The target was a fibronectin type-III domain-containing protein from Odoribacteraceae.

Target sequence: MKKKCLLLICLGIWACEDIFEKDIRHKQVDVLAPPSGLETTRTTLTFVWNPLKGASDYRLIVVSPAFKWIESYLLDTVVETCRFTLDLPEGEYEWTVRGLNSAYESRDTISFFRVISPEEGGTEP

Starting minibinder sequence: DNLPDFSMLPEDDANDAFDQRSFSMIFMARKAYNQKGLSDAERRRIYKEYMAEMEKALQSAAEQGISEAVRQKFREGIEAFRKKVEAQQ

Backbone model:
Amino acid sequence: MKKKCLLLICLGIWACEDIFEKDIRHKQVDVLAPPSGLETTRTTLTFVWNPLKGASDYRLIVVSPAFKWIESYLLDTVVETCRFTLDLPEGEYEWTVRGLNSAYESRDTISFFRVISPEEGGTEP
Amino acid sequence: DNLPDFSMLPEDDANDAFDQRSFSMIFMARKAYNQKGLSDAERRRIYKEYMAEMEKALQSAAEQGISEAVRQKFREGIEAFRKKVEAQQ
């Protein structure tokens, strides 16, 4: 097989696929849970967001206490679903999710929340 | 205000998101109502505002097809909060 023919085939395939990806760079994922400002005594948190049209995957990052001064990276993962469940101790957290496709990434949506003890929350049984 | 739109999610994901939000609404209502140094008028205002918000959220959840089990759990939490407030009067 001649080298020129193989190179042309590879270039043609790449060009066609890139043309059809939706440009989502100006969009943000709509976050549903935990909402920004949430305080909870639950230590099992489910992160949930609406699907973003044009995204095939999502990058989810959870840090403590904030992206401005990260003490811990709790999670940095890519998922094909619109949910992820994580056990977190008491603390302060920020999280973000962005949509992905083969060509583009959306903007981040940054949210914050706190996991507090039942004693701090003043909750009675 | 109204809940966000859950209609694009699978049923289980929408139910999980609402369950977390509704739990937090009740927790925040109890925390706000039990703040130190509130006047009786401030406590009544806080109670009325949170009850109205939670009732709107419950109605929106029903309209969006959130499961009865999750809605009933929220309803029971709202009732428990109401009873505690009335017992403190």

Every structure and binding outcome here was a prediction from a computed model, not a measurement.

## Round 1: P4W

Pro4, in the binder's N-terminal loop, rested against target Leu32. Once P4W was made, the predicted interaction with the target was undermined. The variant could not be placed reliably on the target, so its contacts were unknown. Tryptophan may have been too bulky here, or the loop may have needed proline's rigidity. The starting design remained the template, the best design so far and the basis for the next mutation.

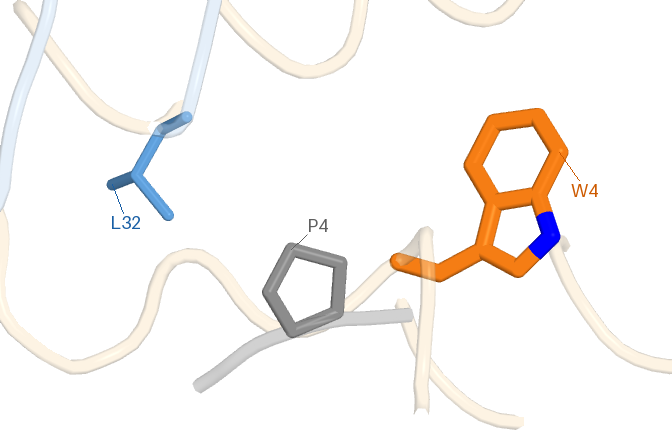
P4W beside target Leu32, with the old side chain in gray, the new one in orange and the target in blue. Dashes in these pictures mark polar contacts in a single prediction; the description keeps to bonds found in a majority of the models.

## Round 2: D16K and K31R

In the binder's first helix, Asp16 formed a salt bridge with target Arg83, while Lys31 paired with target Glu39 and lay near target Arg114. As a result of D16K and K31R, predicted affinity decreased, and the pair was dropped. No dependable complex emerged. Lys16 plausibly turned an attraction to Arg83 into a repulsion, although this round could not separate the two mutations.

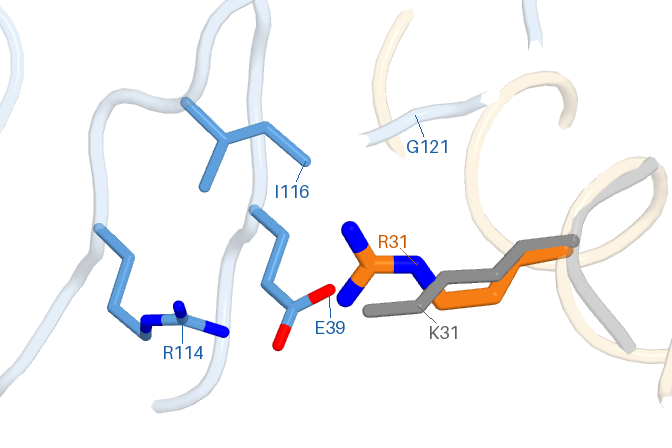
K31R with target Glu39, Arg114, Ile116 and Gly121.

## Round 3: Q59E

Gln59, in the binder's second helix, had no lasting contact with the target. The computed binding outlook for Q59E was likely neutral, and the template stayed as it was. Glu59 found no steady partner either, so the added charge was probably too remote to matter.

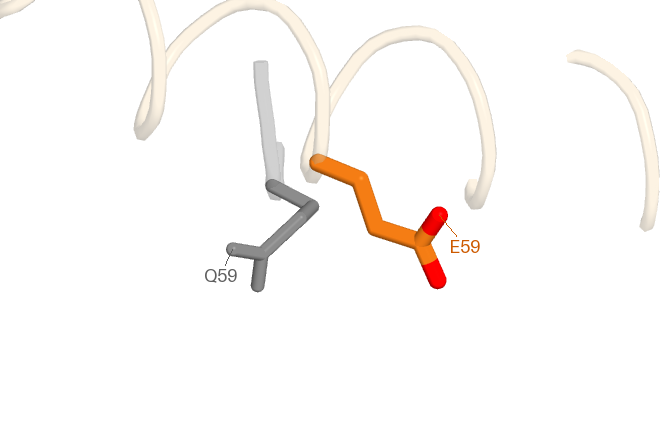
Q59E, with no target residue near enough to be drawn.

## Round 4: K73L

Lys73, in the binder's third helix, held its positive charge close to that of target Arg42. With K73L applied, predicted binding was greatly enhanced, and this variant became the template.

Leu73 made no persistent contact with the target, so the gain probably came from removing a repulsion. That may also have favored the salt bridge between binder Asp19 and the same arginine. A mutation can improve a design without adding a contact of its own.

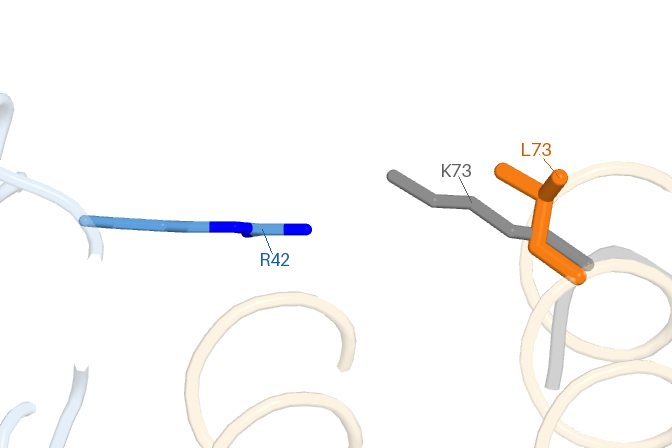
K73L with target Arg42.

## Round 5: D12S and F27S

In the first helix, Asp12 only grazed target Arg83, whereas Phe27 nestled among target Glu39, Thr41, Ile116 and Gly121. Once D12S and F27S were made, the modelled interaction was severely undermined, and neither was kept. The model offered no trustworthy binding geometry. A small, polar serine at position 27 would give up much of the ring's packing, a likely cause, though D12S may have contributed.

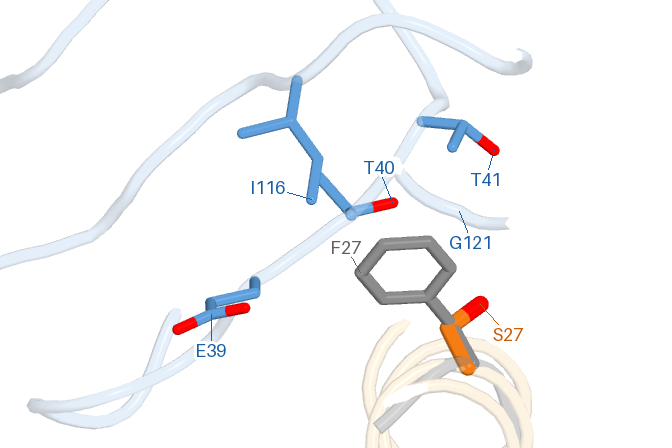
F27S with target Glu39, Thr40, Thr41, Ile116 and Gly121.

## Round 6: A17W

Ala17, in the first helix, set its methyl group against target Val48. As a result of A17W, predicted affinity decreased sharply, and alanine stayed. The variant's position on the target was uncertain. An alanine in direct contact often marks a place where two proteins approach closely, and the large indole ring probably had no room.

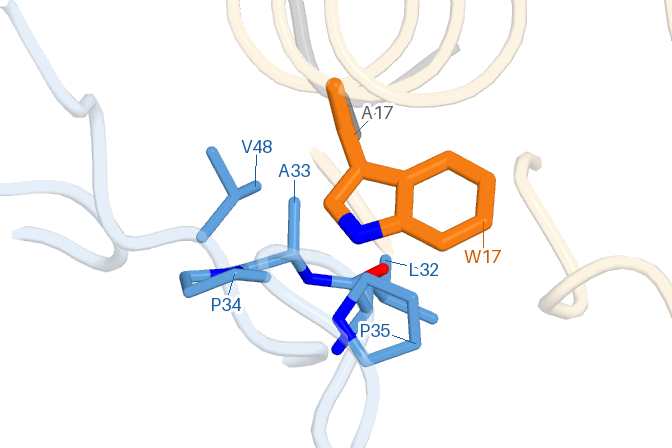
A17W with target Leu32, Ala33, Pro34, Pro35 and Val48.

## Round 7: F6L

Phe6, in the binder's N-terminal loop, leaned on target Leu32. The computed binding outlook for F6L was strongly negative, so the template was unchanged. There was no reliable structure to inspect. Leucine preserved the hydrophobic character, which suggested that the reach or flat shape of the aromatic ring mattered here.

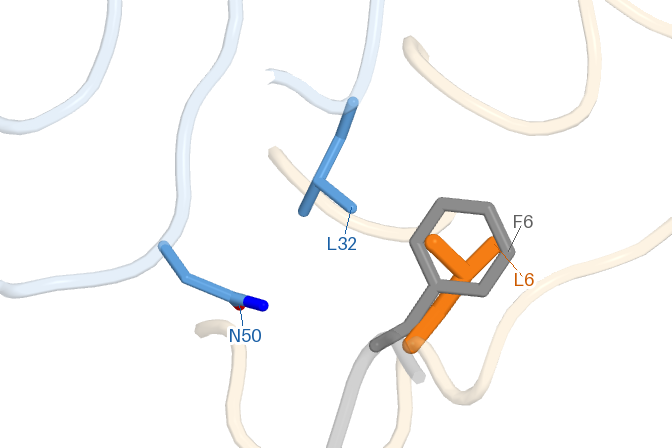
F6L with target Leu32 and Asn50.

## Round 8: A17E

This round returned to binder Ala17 and its contact with target Val48. With A17E applied, binding was predicted to be much reduced, and the mutation was discarded. Again the model could not seat the binder with confidence. Glutamate would push both extra atoms and a charge against a nonpolar side chain, and crowding could explain this result and the tryptophan one alike.

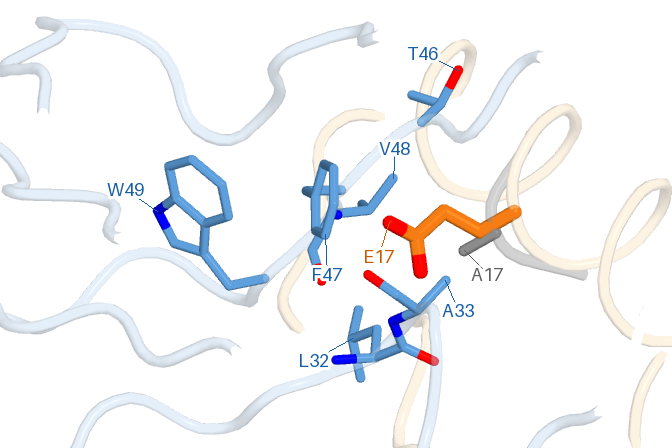
A17E with target Leu32, Ala33, Thr46, Phe47, Val48 and Trp49.

## Round 9: D16P and Y33E

Both positions lay in the first helix, where Asp16 paired with target Arg83 and Tyr33 had no consistent target contact. Once D16P and Y33E were made, the predicted interaction was badly undermined, and the template stood. No clear bound arrangement was found. Proline would remove the salt bridge and, lacking a backbone amide hydrogen, could distort the helix. The share due to Y33E was unknown.

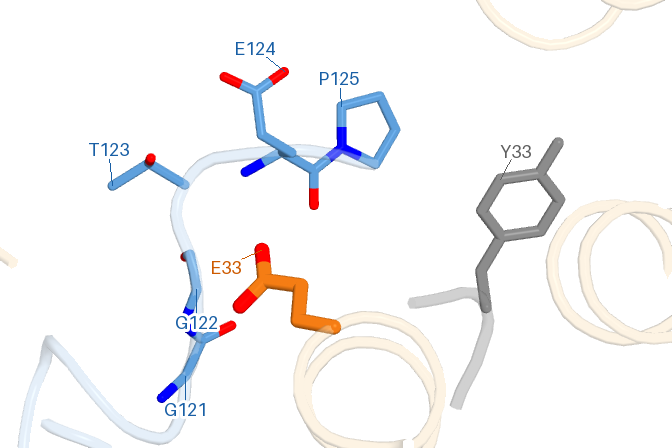
Y33E with target Gly121, Gly122, Thr123, Glu124 and Pro125.

## Round 10: M28R

Met28, in the first helix, lay against target Glu39. As a result of M28R, computed affinity decreased steeply, and methionine was retained. An arginine beside a glutamate might have formed a salt bridge, but no credible complex was obtained, and the known contacts did not explain the loss. One possibility was competition with binder Lys31, which already paired with Glu39.

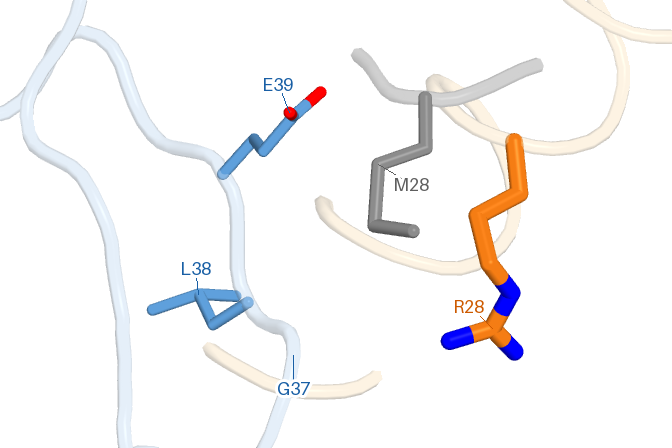
M28R with target Gly37, Leu38 and Glu39.

## Round 11: M8R and Q20G

Binder Met8, in the loop, touched target Pro51. Gln20, in the first helix, packed against target Ala33 and Thr46 and hydrogen-bonded to the latter's backbone. The predicted binding outlook for M8R with Q20G was strongly negative, and both were set aside.

The new contacts could not be determined. Glycine would lose the side-chain hydrogen bond and tends to destabilize helices, while arginine would put a charge at a nonpolar contact. Either or both could have been responsible.

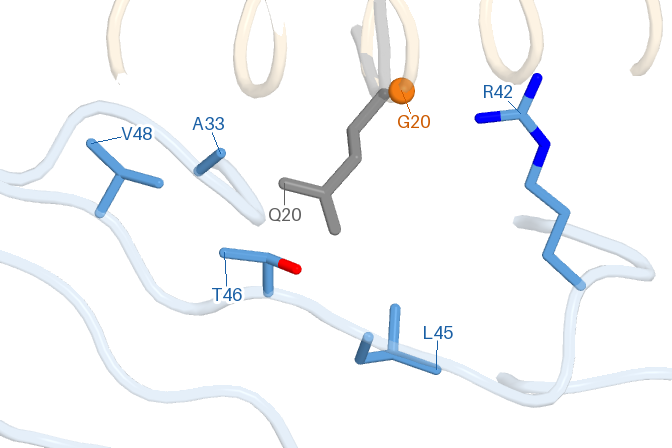
Q20G with target Ala33, Arg42, Leu45, Thr46 and Val48.

## Round 12: F23L

Phe23, in the first helix, pressed against target Arg42. With F23L applied, modelled binding was greatly reduced, and phenylalanine stayed. The variant settled into no convincing orientation. An aromatic face can attract arginine's charged group through a cation–π interaction, which leucine cannot provide, and that may have been what was lost.

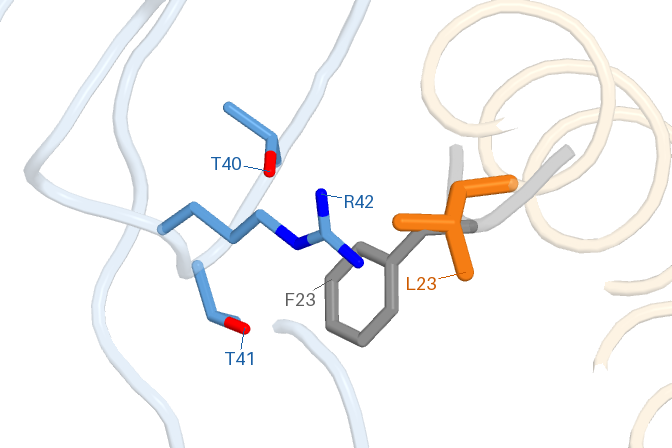
F23L with target Thr40, Thr41 and Arg42.

## Round 13: R21E

Arg21, also in the first helix, hydrogen-bonded to the backbone of target Leu32 and lay along target Pro35. Once R21E was made, the computed interaction was heavily undermined, and the mutation was not kept. Its binding geometry was unresolved. Glutamate is shorter and ordinarily cannot donate a hydrogen bond to a backbone carbonyl, so both contacts probably suffered.

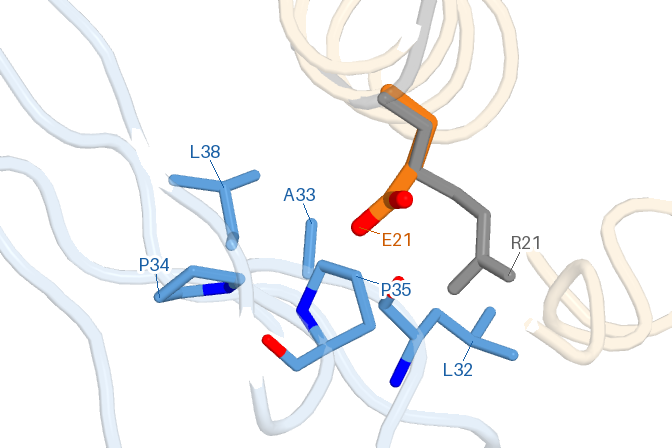
R21E with target Leu32, Ala33, Pro34, Pro35 and Leu38.

## Round 14: D13A and K31R

Near the start of the first helix, Asp13 packed against target Arg83 and formed a salt bridge with it. Farther along, Lys31 paired with target Glu39, close to the like charge of target Arg114. As a result of D13A and K31R, predicted affinity increased, and both joined K73L in the template.

Ala13 still touched Arg83, and binder Asp12 took over the salt bridge. Arg31 kept the pairing with Glu39, without the close approach to Arg114 in this model. Alanine's preference for helices and a better placed positive charge could each have helped, but neither mutation was tested alone. Since K31R was also present in round 2, the loss there now pointed more toward D16K.

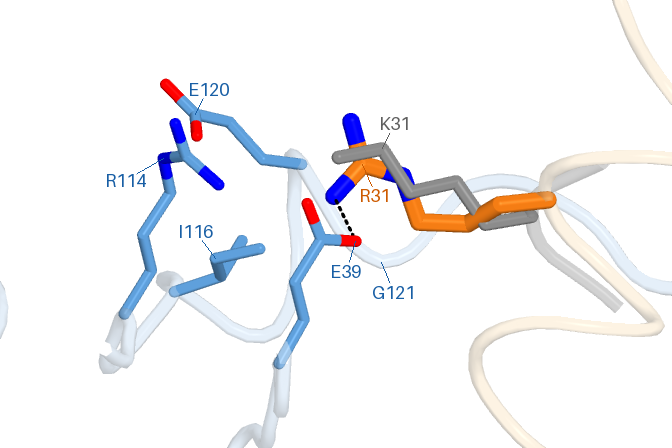
K31R with target Glu39, Arg114, Ile116, Glu120 and Gly121.

## Round 15: F27L

In the new template, binder Phe27 contacted target Glu39, Thr40, Thr41, Ile116 and Gly121. The computed binding outlook for F27L was strongly positive, and the mutation was carried forward.

Leu27 touched the same residues, while Arg31, one helical turn away, gained packing against target Ile116 and a salt bridge with target Glu120. The smaller leucine probably filled the site well enough while letting its neighbor engage more closely, whereas serine in round 5 may have been too small and polar. The same phenylalanine-to-leucine exchange had been costly at positions 6 and 23, so its value depended on the surroundings.

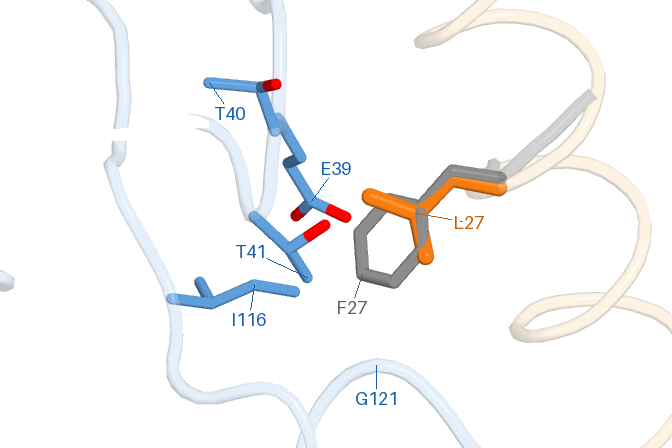
F27L with target Glu39, Thr40, Thr41, Ile116 and Gly121.

## Round 16: A17K and K84N

Binder Ala17 still sat against target Val48, while Lys84, in the third helix, only brushed target Glu124 and Pro125. With A17K and K84N applied, expected binding was sharply reduced, and the template was retained. The complex could not be modelled with confidence. Crowding by Lys17 would fit the earlier results with tryptophan and glutamate, although an effect of K84N could not be excluded.

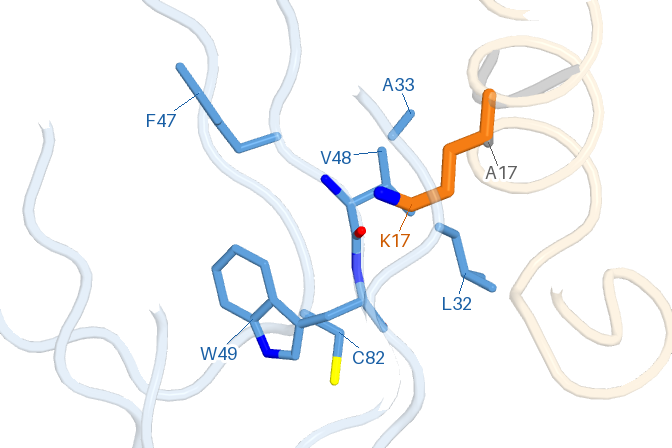
A17K with target Leu32, Ala33, Phe47, Val48, Trp49 and Cys82.

## Round 17: K84R

Binder Lys84, with its glancing contact to target Glu124 and Pro125, was next changed alone. Once K84R was made, the predicted interaction was preserved at about the template's level, and the mutation was not adopted. Arg84 formed no stable target contact, so exchanging one positive side chain for another at this edge probably changed little.

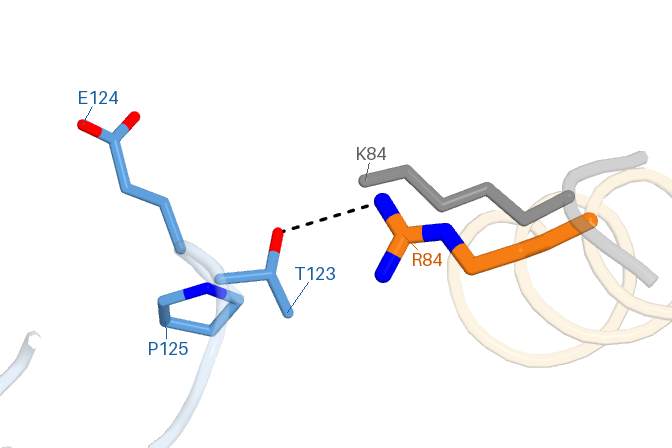
K84R with target Thr123, Glu124 and Pro125.

## The resulting design and what the target favored

The best design came from round 15 and carried D13A, F27L, K31R and K73L. It was predicted to bind far better than the starting design, and its interface was modelled with confidence.

Final sequence: DNLPDFSMLPEDAANDAFDQRSFSMILMARRAYNQKGLSDAERRRIYKEYMAEMEKALQSAAEQGISEAVRQLFREGIEAFRKKVEAQQ

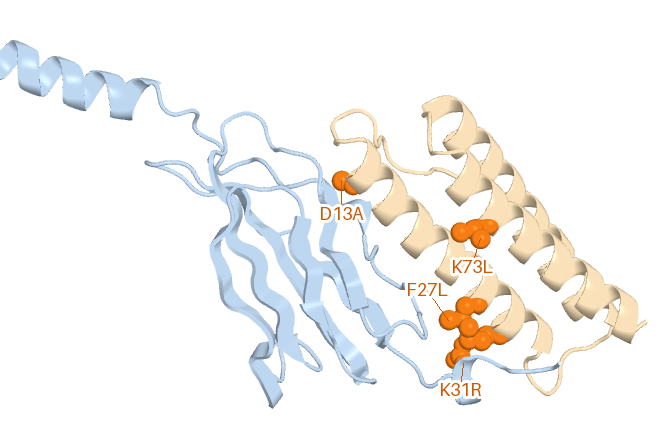
The whole final complex, with the target in pale blue, the binder in pale orange and the mutated side chains as orange spheres.

The predictions favored an interface carried by the binder's first helix and N-terminal loop. They preferred aromatic rings at position 6, against target Leu32, and position 23, against target Arg42, but leucine at position 27, beside target Ile116. Position 17 favored a small alanine against target Val48, and position 28 favored methionine over arginine.

Among polar residues, the favored design kept Gln20 and Arg21 for hydrogen bonds to the target backbone, and Asp16, which now hydrogen-bonded to target Thr46. Its acidic Asp12 and Asp19 paired with target Arg83 and Arg42, respectively. Its Arg31 bridged target Glu39 and Glu120, even though the like charge of target Arg114 was nearby in the final model.

The predictions argued against a positive charge at binder position 73, larger side chains at 17, tryptophan at 4 and an acid at 21. Less firmly, because they came in paired mutations, lysine or proline at 16, glycine at 20 and serine at 27 were also choices to avoid.